Biochemist: The target is profilin, an actin-binding protein, from Vannella robusta: MSANDAAEQLSALDLNLKEIDEETAGKVFESIKGLKQVKDVVVFNTEGKALHATMDLPEKEIVELTTLYTDKKTALQKAITLKGERHEVHRFFAKEGLIYGRLGKGSKDSIGAALIKNFSNVIVLVTYGFPYLSARVLPLVRKELSKF

The starting design is a 74-residue minibinder: DYEEFYRLFDALFDARSDSSFEAFEALIELVRNNDELFELYRRQKENYEDDDDYDRDDLQELLAYLEYVREKAQ

The two are predicted to dock like this:
């Protein structure tokens, strides 16, 4: 899939998503931070600015995270890179705004990471520790996000 | 049984995340207390060959989880 095709698919996704303001982004942050399964959460806008965060990420890394939605090849090549550590991408559900992966394949020290784009202007990053499965954590996060 | 196992294994790679995640849950329940199906899962994962497909890493995540919960059940 070419970069232009992926960009068009992501543009169509944005047409179906609503924008949220900074007050709502703060409520989103608190709701997700409250989930037992979530280790860290970063709420950032599509311009690469962190709005609320439990971990400090370099601005360059936040900007790079916004580019992962370009296409599957970009997401695989760049990974979800947090504090210089590659969380290799496992799945790219483009039509759903969902990208996830993991650092440390199956070890007890492994960390899952996911990007969820349920809003046109805001992306949510969550991390979760072993043994929480992506397939269990992500439905819970998305259910919380659907309240907004 | 084996029929349900293969159906669920294929469903792991559904294009929709809700269907895929439901298959993960169902497969966990089918396999966690069944040594024969757990070994079948290991074999299916080992034989999974798809050059364009990063789904293999999802299979490793599930394997690691199954090993963890089976160890804890002892």
């Amino acid at each position: 899939m070419s970069a232009n095709d992926a960009a068009e698919q992501l543009s169509a996704l944005d047409l179906n998503l609503k924008e949220i303001d900074e007050e709502t982004a703060g409520k989103v942050f608190e709701s997700i931070k409250g989930l037992k399964q979530v280790k860290d959460v970063v709420v950032f806008n599509t311009e690469g600015k962190a709005l609320h965060a439990t971990m400090d990420l370099p601005e360059k890394e936040i900007v790079e995270l916004t580019t992962l939605y370009t296409d599957k090849k970009t997401a695989l090549q760049k990974a979800i890179t947090l504090k210089g550590e590659r969380h290799e991408v496992h799945r790219f559900f483009a039509k759903e705004g969902l990208i996830y992966g993991r650092l440390g394949k199956g070890s007890k020290d492994s960390i899952g990471a996911a990007l969820i784009k349920n809003f046109s202007n805001v992306i949510v990053l969550v991390t979760y520790g072993f043994p929480y499965l992506s397939a269990r954590v992500l439905p819970l996060v998305r259910k919380e996000l659907s309240k907004f | 049984d084996y029929e349900e196992f293969y159906r669920l294994f294929d469903a792991l790679f559904d294009a929709r995340s809700d269907s895929s995640f439901e298959a993960f849950e169902a497969l966990i329940e089918l396999v966690r207390n069944n040594d024969e199906l757990f070994e079948l899962y290991r074999r299916q994962k080992e034989n999974y060959e798809d050059d364009d497909d990063y789904d293999r890493d999802d299979l490793q995540e599930l394997l690691a989880y199954l090993e963890y919960v089976r160890e804890k059940a002892q």

Where does it sit?

Structural biologist: Mainly, its second and fourth helices cover a target sheet and the helix beside it. The site mixes hydrophobic side chains with positive ones, including the target's Lys72, Arg91, Arg102 and Arg136. Every residue we mention below position 72 is the binder's, and the rest are the target's. None of these binders has been made or tested, so structures and binding effects alike are predictions. We compare each mutant with the best design so far, the reference.

Biochemist: Take serine in place of Arg16, isoleucine in place of Glu25 and aspartate in place of Tyr54. Arg16, in a loop, grazes the target's Phe93 and Glu96. Glu25 pairs with Arg136, and Tyr54 lies against Lys72, Leu76, His90 and Arg91. How is predicted binding affected?

Structural biologist: Very negatively. No reliable bound arrangement emerges. Losing a salt bridge and an aromatic surface could both matter, but we can't separate the mutations.

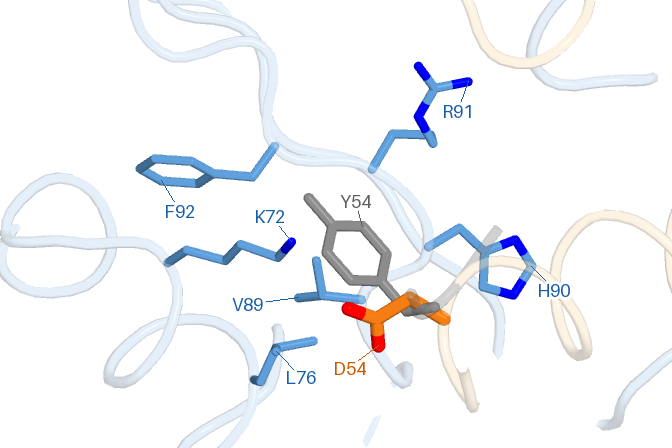
Aspartate in place of Tyr54, overlaid on the reference pose near Lys72 and Leu76, with the old side chain gray, the new orange and target residues blue. These views use one predicted model apiece and draw its polar contacts as dashes; the text follows the consensus of the predictions, so the two can differ.

Biochemist: Now aspartate in place of both Glu25 and Tyr54, with lysine in place of Arg32, which sits near the like-charged target Arg136. The predicted effect?

Structural biologist: Neutral, so the reference stays. Asp25 keeps the Arg136 salt bridge, Glu29 adds one, and Lys32 makes no lasting contact. Asp54 pairs with Lys72 while touching Leu76 and His90. Charge pairing can apparently compensate for the ring.

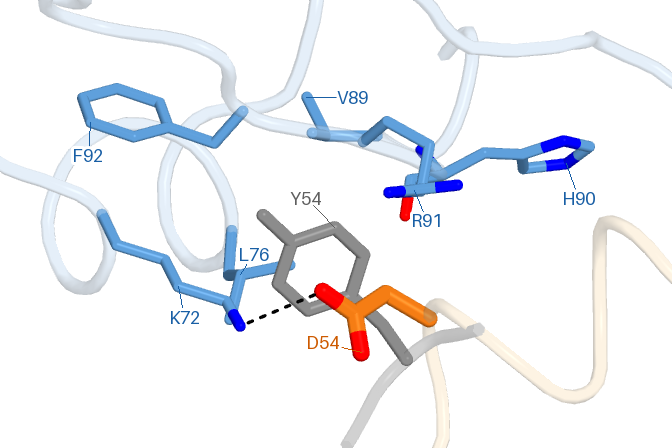
Aspartate in place of Tyr54, with target Lys72, Leu76 and His90.

Biochemist: Try tyrosine in place of Arg16, glutamine in place of Ile28 and tryptophan in place of Tyr68. Ile28 brushes the target's Leu133 and Arg136, and Tyr68 rests on Phe130 and Pro131. Does the prediction say this hurts or helps?

Structural biologist: It hurts badly, leaving the binder's placement uncertain. Tryptophan may be too bulky for that patch, though Arg16 is gone again too.

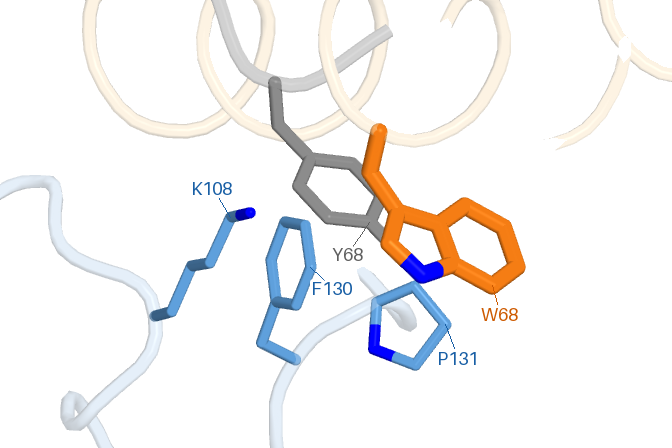
Tryptophan in place of Tyr68, with target Phe130 and Pro131.

Biochemist: Consider tyrosine in place of Arg16, valine in place of Glu29 and arginine in place of Glu61. Glu29 skims the target's Arg136. Glu61, in the fourth helix, pairs with Arg102, touches Leu133 and hydrogen-bonds to Ser134. Is this predicted to strengthen or weaken binding?

Structural biologist: To weaken it greatly, with no dependable docking. Reversing the charge opposite Arg102 is a plausible cause.

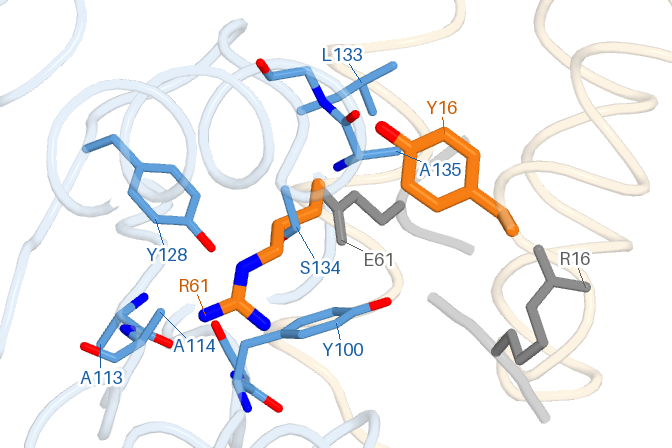
Arginine in place of Glu61 and tyrosine in place of Arg16, overlaid on the reference pose with target Tyr100, Leu133 and Ser134.

Biochemist: Then histidine in place of Tyr54, isoleucine in place of Asp55 and alanine in place of Asp57. Asp55 lightly touches the target's His90 and Arg91, while Asp57 meets His90 and pairs with Lys105. Is that tolerated without loss of predicted affinity?

Structural biologist: No, much is lost, and the complex is poorly defined. Removing two acids beside a positive surface, with none added, may contribute.

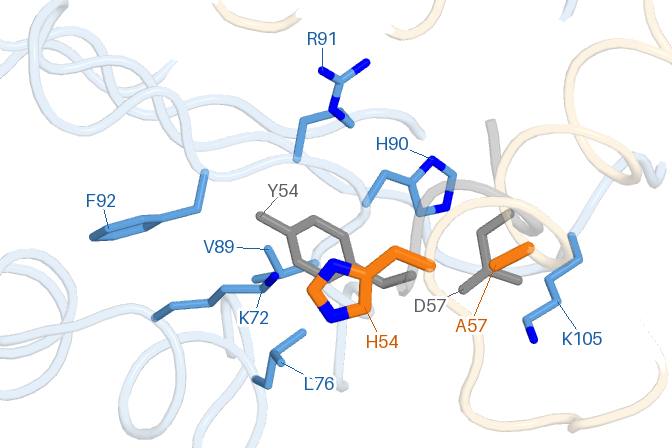
Histidine in place of Tyr54 and alanine in place of Asp57, overlaid on the reference pose near target His90 and Lys105.

Biochemist: Suppose we put glycine in place of both Ser20 and Asp55, and asparagine in place of Glu61, the partner of the target's Arg102. Ser20 just reaches Arg91 and Phe93. Does the modelled binder hold on any differently?

Structural biologist: Yes, it loses its hold, ranking far lower. Asparagine cannot form the salt bridge, and the glycines may loosen their helices.

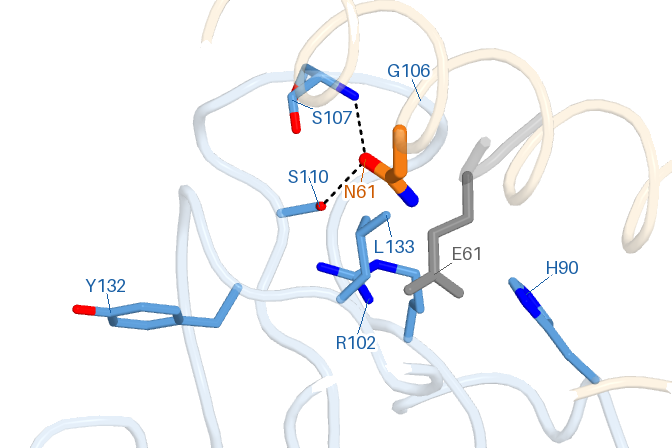
Asparagine in place of Glu61, with target Arg102 and Leu133.

Biochemist: How is computed binding affected by tyrosine in place of Phe13, alanine in place of Tyr54 and aspartate in place of Glu61? Phe13, in the first helix, grazes the target's Arg91; the others face Lys72 and Arg102, respectively.

Structural biologist: It falls sharply, without a trustworthy pose. Asp61 keeps the charge but may be too short to reach both Arg102 and Ser134, and Ala54 offers neither ring nor charge.

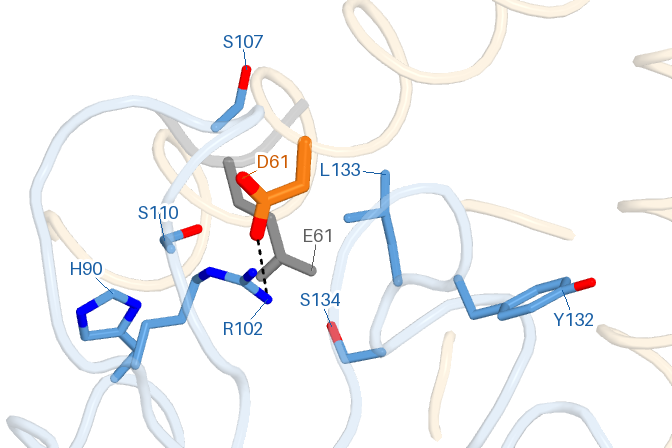
Aspartate in place of Glu61, with target Arg102 and Ser134.

Biochemist: Take isoleucine in place of Leu12, methionine in place of Glu29 and glutamate in place of Asp55. Leu12 hydrogen-bonds through its backbone to the target's Arg91, and the other two make only glancing contacts. What's the expected effect?

Structural biologist: Strongly negative, with no clear binding mode. The contacts don't explain it, though isoleucine's branch near the backbone might disturb the first helix.

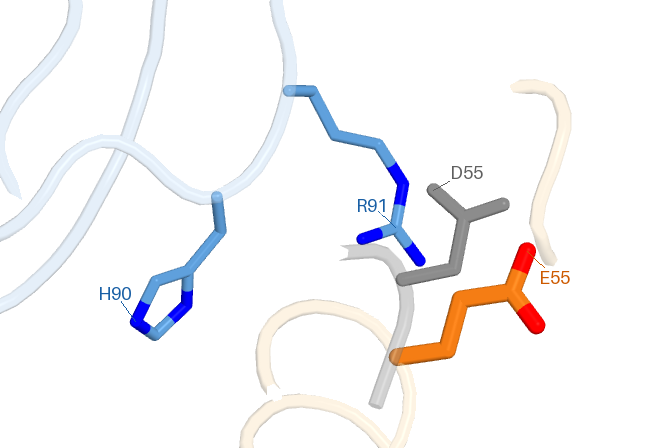
Glutamate in place of Asp55, with target His90 and Arg91.

Biochemist: Say whether predicted binding is hurt or helped by valine in place of Leu12, alanine in place of Arg16 and leucine in place of Phe24, whose ring covers the target's Ala135.

Structural biologist: Hurt severely, and the pose is unresolved. Leucine may cover Ala135 poorly, but this mutant also removes Arg16 and puts another beta-branched residue at 12.

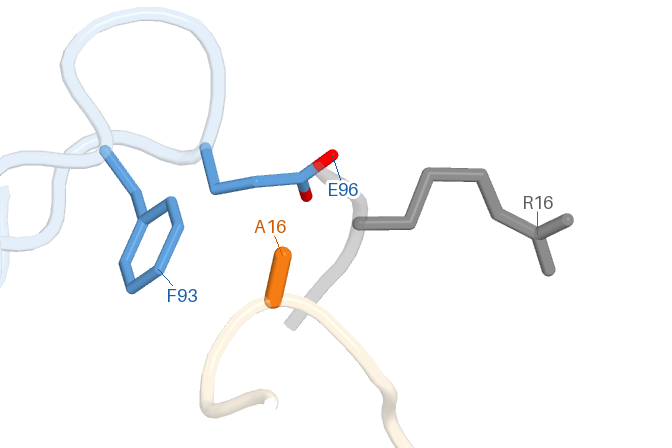
Alanine in place of Arg16, with target Phe93 and Glu96.

Biochemist: Combine isoleucine in place of Leu12, histidine in place of Tyr54 and leucine in place of Tyr68. The tyrosines lie on the target's Leu76 and Phe130, respectively. Is binding predicted to be stronger or weaker?

Structural biologist: Far weaker, with no credible complex. Shrinking both side chains could cost packing along the fourth helix, although Ile12 remains a suspect.

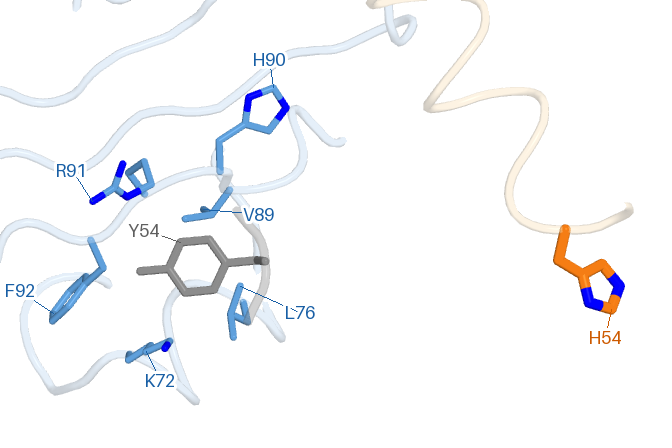
Histidine in place of Tyr54, overlaid on the reference pose near target Lys72 and Leu76.

Biochemist: Now tyrosine in place of Phe13, tryptophan in place of Phe24 and asparagine in place of Asp58. Asp58 pairs with the target's Arg91 and hydrogen-bonds to His90 and Tyr100. Does the model tolerate this?

Structural biologist: No, predicted affinity drops steeply and the docking is unreliable. Asparagine preserves the shape but loses the charge, while tryptophan may crowd Ala135.

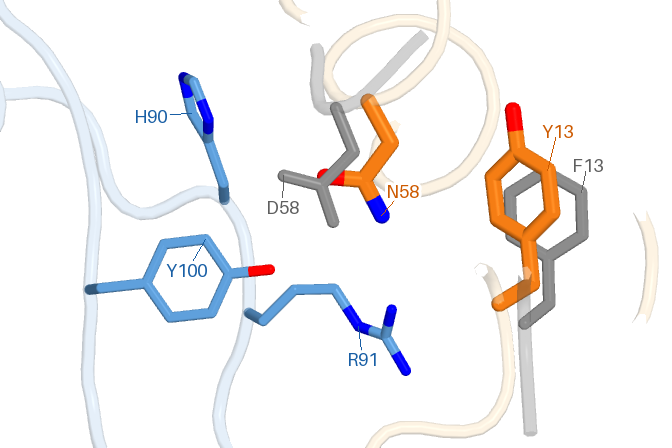
Asparagine in place of Asp58 and tyrosine in place of Phe13, overlaid on the reference pose near target Arg91 and Tyr100.

Biochemist: What about asparagine in place of Ser17, glutamate in place of Tyr54 and serine in place of Asp58? Ser17, in the second helix, touches the target's Phe93 and hydrogen-bonds to Glu96 and Arg142. Does the predicted grip change?

Structural biologist: Yes, it's much poorer, with no settled position. Two hydrogen-bond networks are altered together, and an acid at 54 evidently doesn't make up for that.

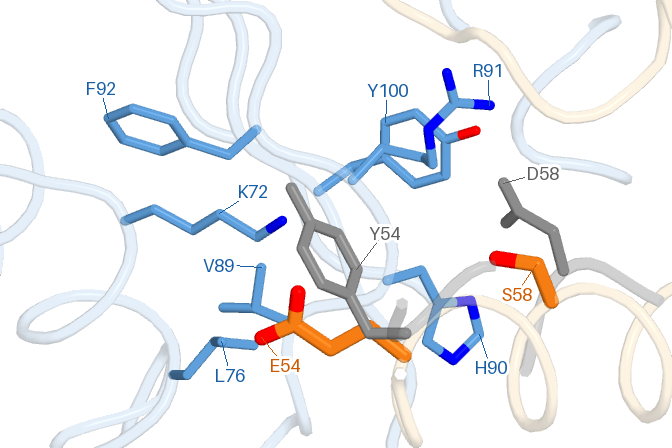
Glutamate in place of Tyr54 and serine in place of Asp58, overlaid on the reference pose near target Lys72 and Arg91.

Biochemist: Try serine in place of Asp14, aspartate in place of Tyr54 and glycine in place of Asp57. Asp14, in the loop, bonds to the target's Arg91 through its backbone; the others reach Lys72 and Lys105, respectively. How is predicted binding affected?

Structural biologist: Positively, making this the new reference. Ser14 keeps the backbone bond, and Asp54 pairs with Lys72 and touches Leu76. Gly57 gives up Lys105 and Asp58 loses its hydrogen bond to His90, but Glu71 gains a salt bridge to Lys108. The new pairs may outweigh the losses, though Asp54 has also appeared without any gain.

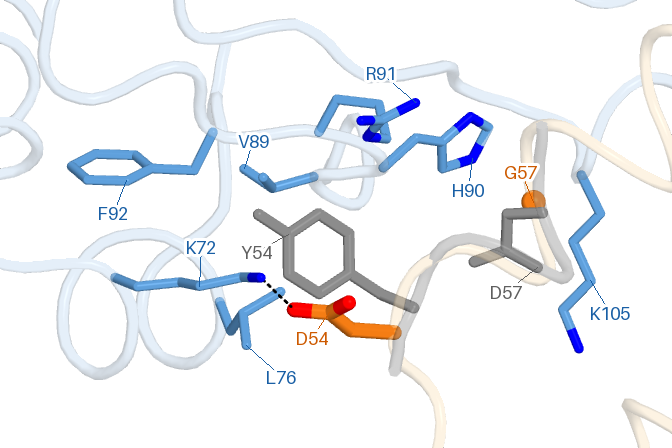
Aspartate in place of Tyr54 and glycine in place of Asp57, with target Lys72, His90 and Lys105.

Biochemist: From there, take asparagine in place of Asp54, isoleucine in place of Ala64 and tryptophan in place of Tyr65. Ala64 skims the target's Gly106, Lys108 and Phe130. Tyr65 lies along Pro131 and Leu133 and hydrogen-bonds to Arg136. The predicted effect, briefly?

Structural biologist: Heavily negative, with no convincing fit. The mutant removes the charge facing Lys72 and the tyrosine hydroxyl, and adds bulk that may not fit.

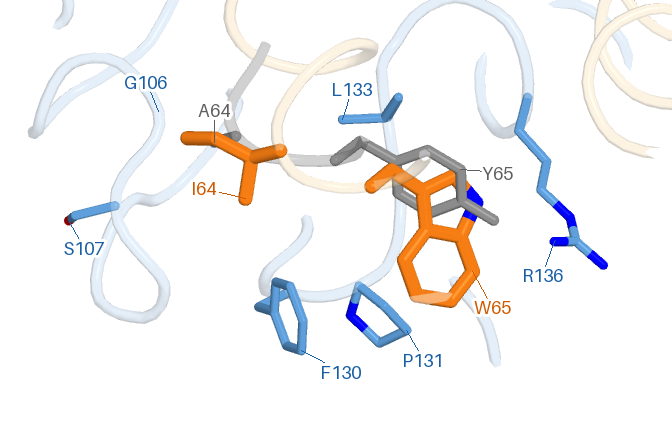
Tryptophan in place of Tyr65 and isoleucine in place of Ala64, with target Gly106, Pro131 and Arg136.

Biochemist: Consider aspartate in place of Tyr6, leucine in place of Phe13 and isoleucine in place of Asp55. Tyr6 has no lasting target contact, Phe13 grazes Arg91, and Asp55 now pairs with Arg91. Is that expected to hurt or help?

Structural biologist: It helps, and becomes the reference. Asp6 makes no stable contact, Leu13 still grazes Arg91, and Ile55 nestles against that arginine. The binder's Asp52 gains a salt bridge to Lys72. Ile55 appeared earlier in a much poorer mutant, so any benefit probably depends on its surroundings.

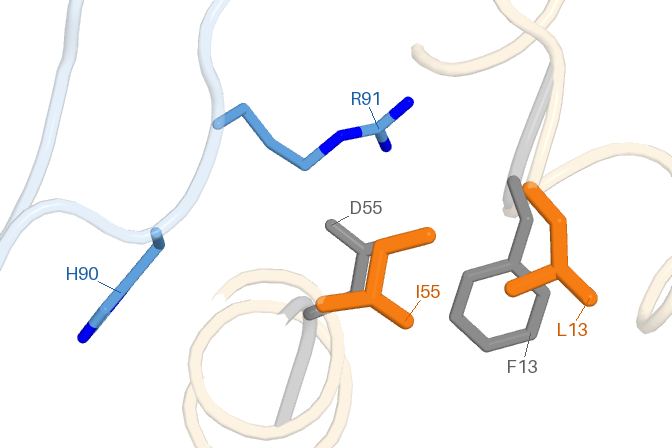
Isoleucine in place of Asp55 and leucine in place of Phe13, with target His90 and Arg91.

Biochemist: Then arginine in place of Tyr2, aspartate in place of Ala15 and asparagine in place of Ala64. Tyr2 has no steady partner, Ala15 brushes the target's Phe93 and Glu96, and Ala64 rests on Gly106. Is binding predicted to strengthen or weaken?

Structural biologist: Neither, and the reference stands. Arg2 and Asp15 add little contact. Asn64 hydrogen-bonds to the backbone of Lys105 and Gly106, but Asp52 and Asp54 lose their salt bridges to Lys72, perhaps cancelling that gain.

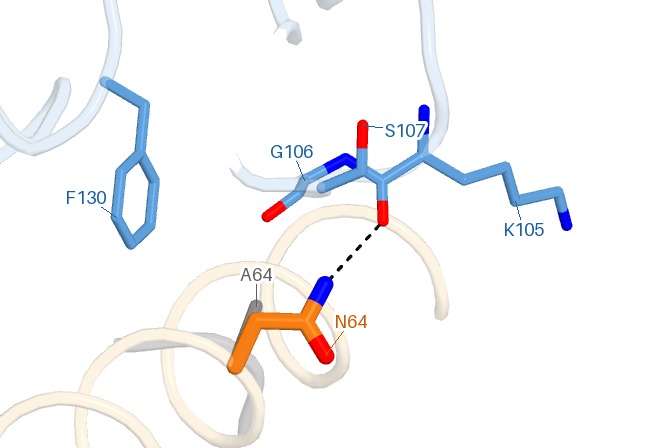
Asparagine in place of Ala64, with target Lys105 and Gly106.

Biochemist: Try asparagine in place of Ala64 with alanine in place of Leu12 and valine in place of Ser20. Leu12's backbone and Ser20 both currently hydrogen-bond to the target's Arg91. Is this tolerated without loss of computed affinity?

Structural biologist: Yes, and it even improves, so this becomes the reference. Ala12 keeps the backbone bond, although Ser14 loses its own, and Val20 leans on Arg91. Asn64 bonds to the Gly106 backbone, this time with the Lys72 salt bridges intact. Having both may explain the gain, but no mutation is isolated.

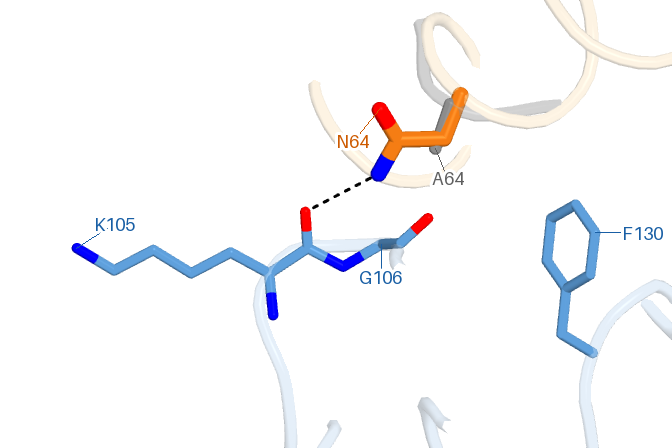
Asparagine in place of Ala64, with target Gly106 and Phe130.

Biochemist: Suppose we put phenylalanine in place of Arg16, leucine in place of Phe21 and histidine in place of Asn64, the partner of the target's Gly106. Arg16 grazes Phe93 and Glu96, while Phe21 sits among Leu98, Tyr100, Ala135, Leu138 and Pro139. Does the modelled hold change?

Structural biologist: Yes, it's far weaker, with no reliable placement. Leucine probably underfills that hydrophobic pocket, though the other mutations may contribute.

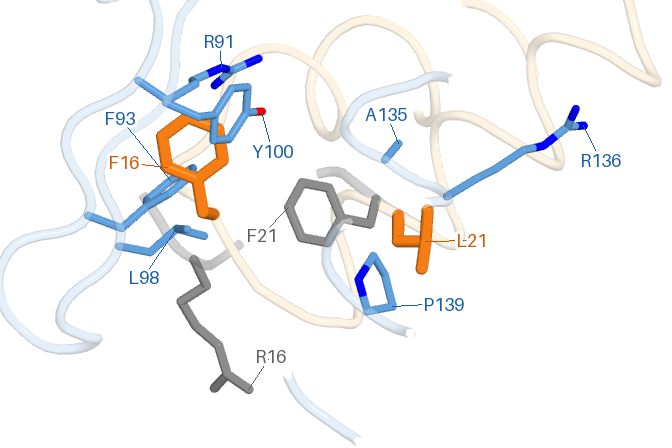
Leucine in place of Phe21 and phenylalanine in place of Arg16, overlaid on the reference pose near target Leu98, Tyr100 and Pro139.

Biochemist: Which design comes out best?

Structural biologist: The standing reference, which ranks far above the start and has a confidently predicted interface. It carries Asp6, Ala12, Leu13, Ser14, Val20, Asp54, Ile55, Gly57 and Asn64: DYEEFDRLFDAALSARSDSVFEAFEALIELVRNNDELFELYRRQKENYEDDDDDIRGDLQELLNYLEYVREKAQ

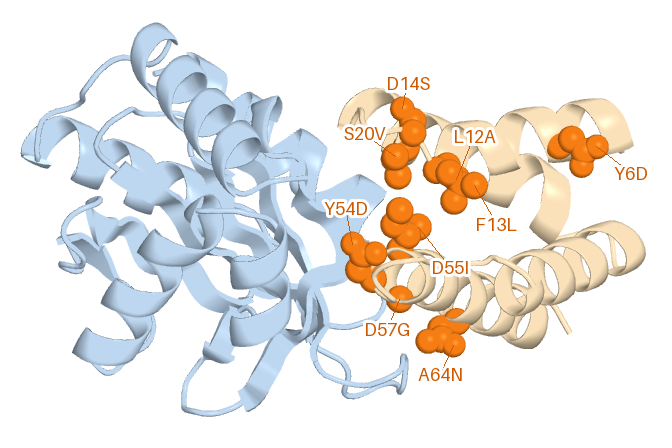
The final complex, with the target pale blue, the binder pale orange and side chains that differ from the start as orange spheres.

Biochemist: So what does this target want?

Structural biologist: The predictions favor aromatic packing flanked by well-placed acids. The binder's Phe21 fills the hydrophobic pocket, Phe24 covers Ala135, and Tyr65 and Tyr68 lie around Pro131. Acids at 52 and 54 meet the target's Lys72, Asp58 meets Arg91, Glu61 meets Arg102, and an acid at 25 meets Arg136. Ser17 and Asn64 supply hydrogen bonds, while aliphatic side chains at 20 and 55 can rest against Arg91.

They disfavor resizing those aromatics, neutralizing Asp58, changing Glu61 even to aspartate, and putting beta-branched residues at 12. Every mutant lacking Arg16 also ranks far lower, which its faint contacts don't explain. Since the mutations always come in threes, these preferences are inferences from combinations.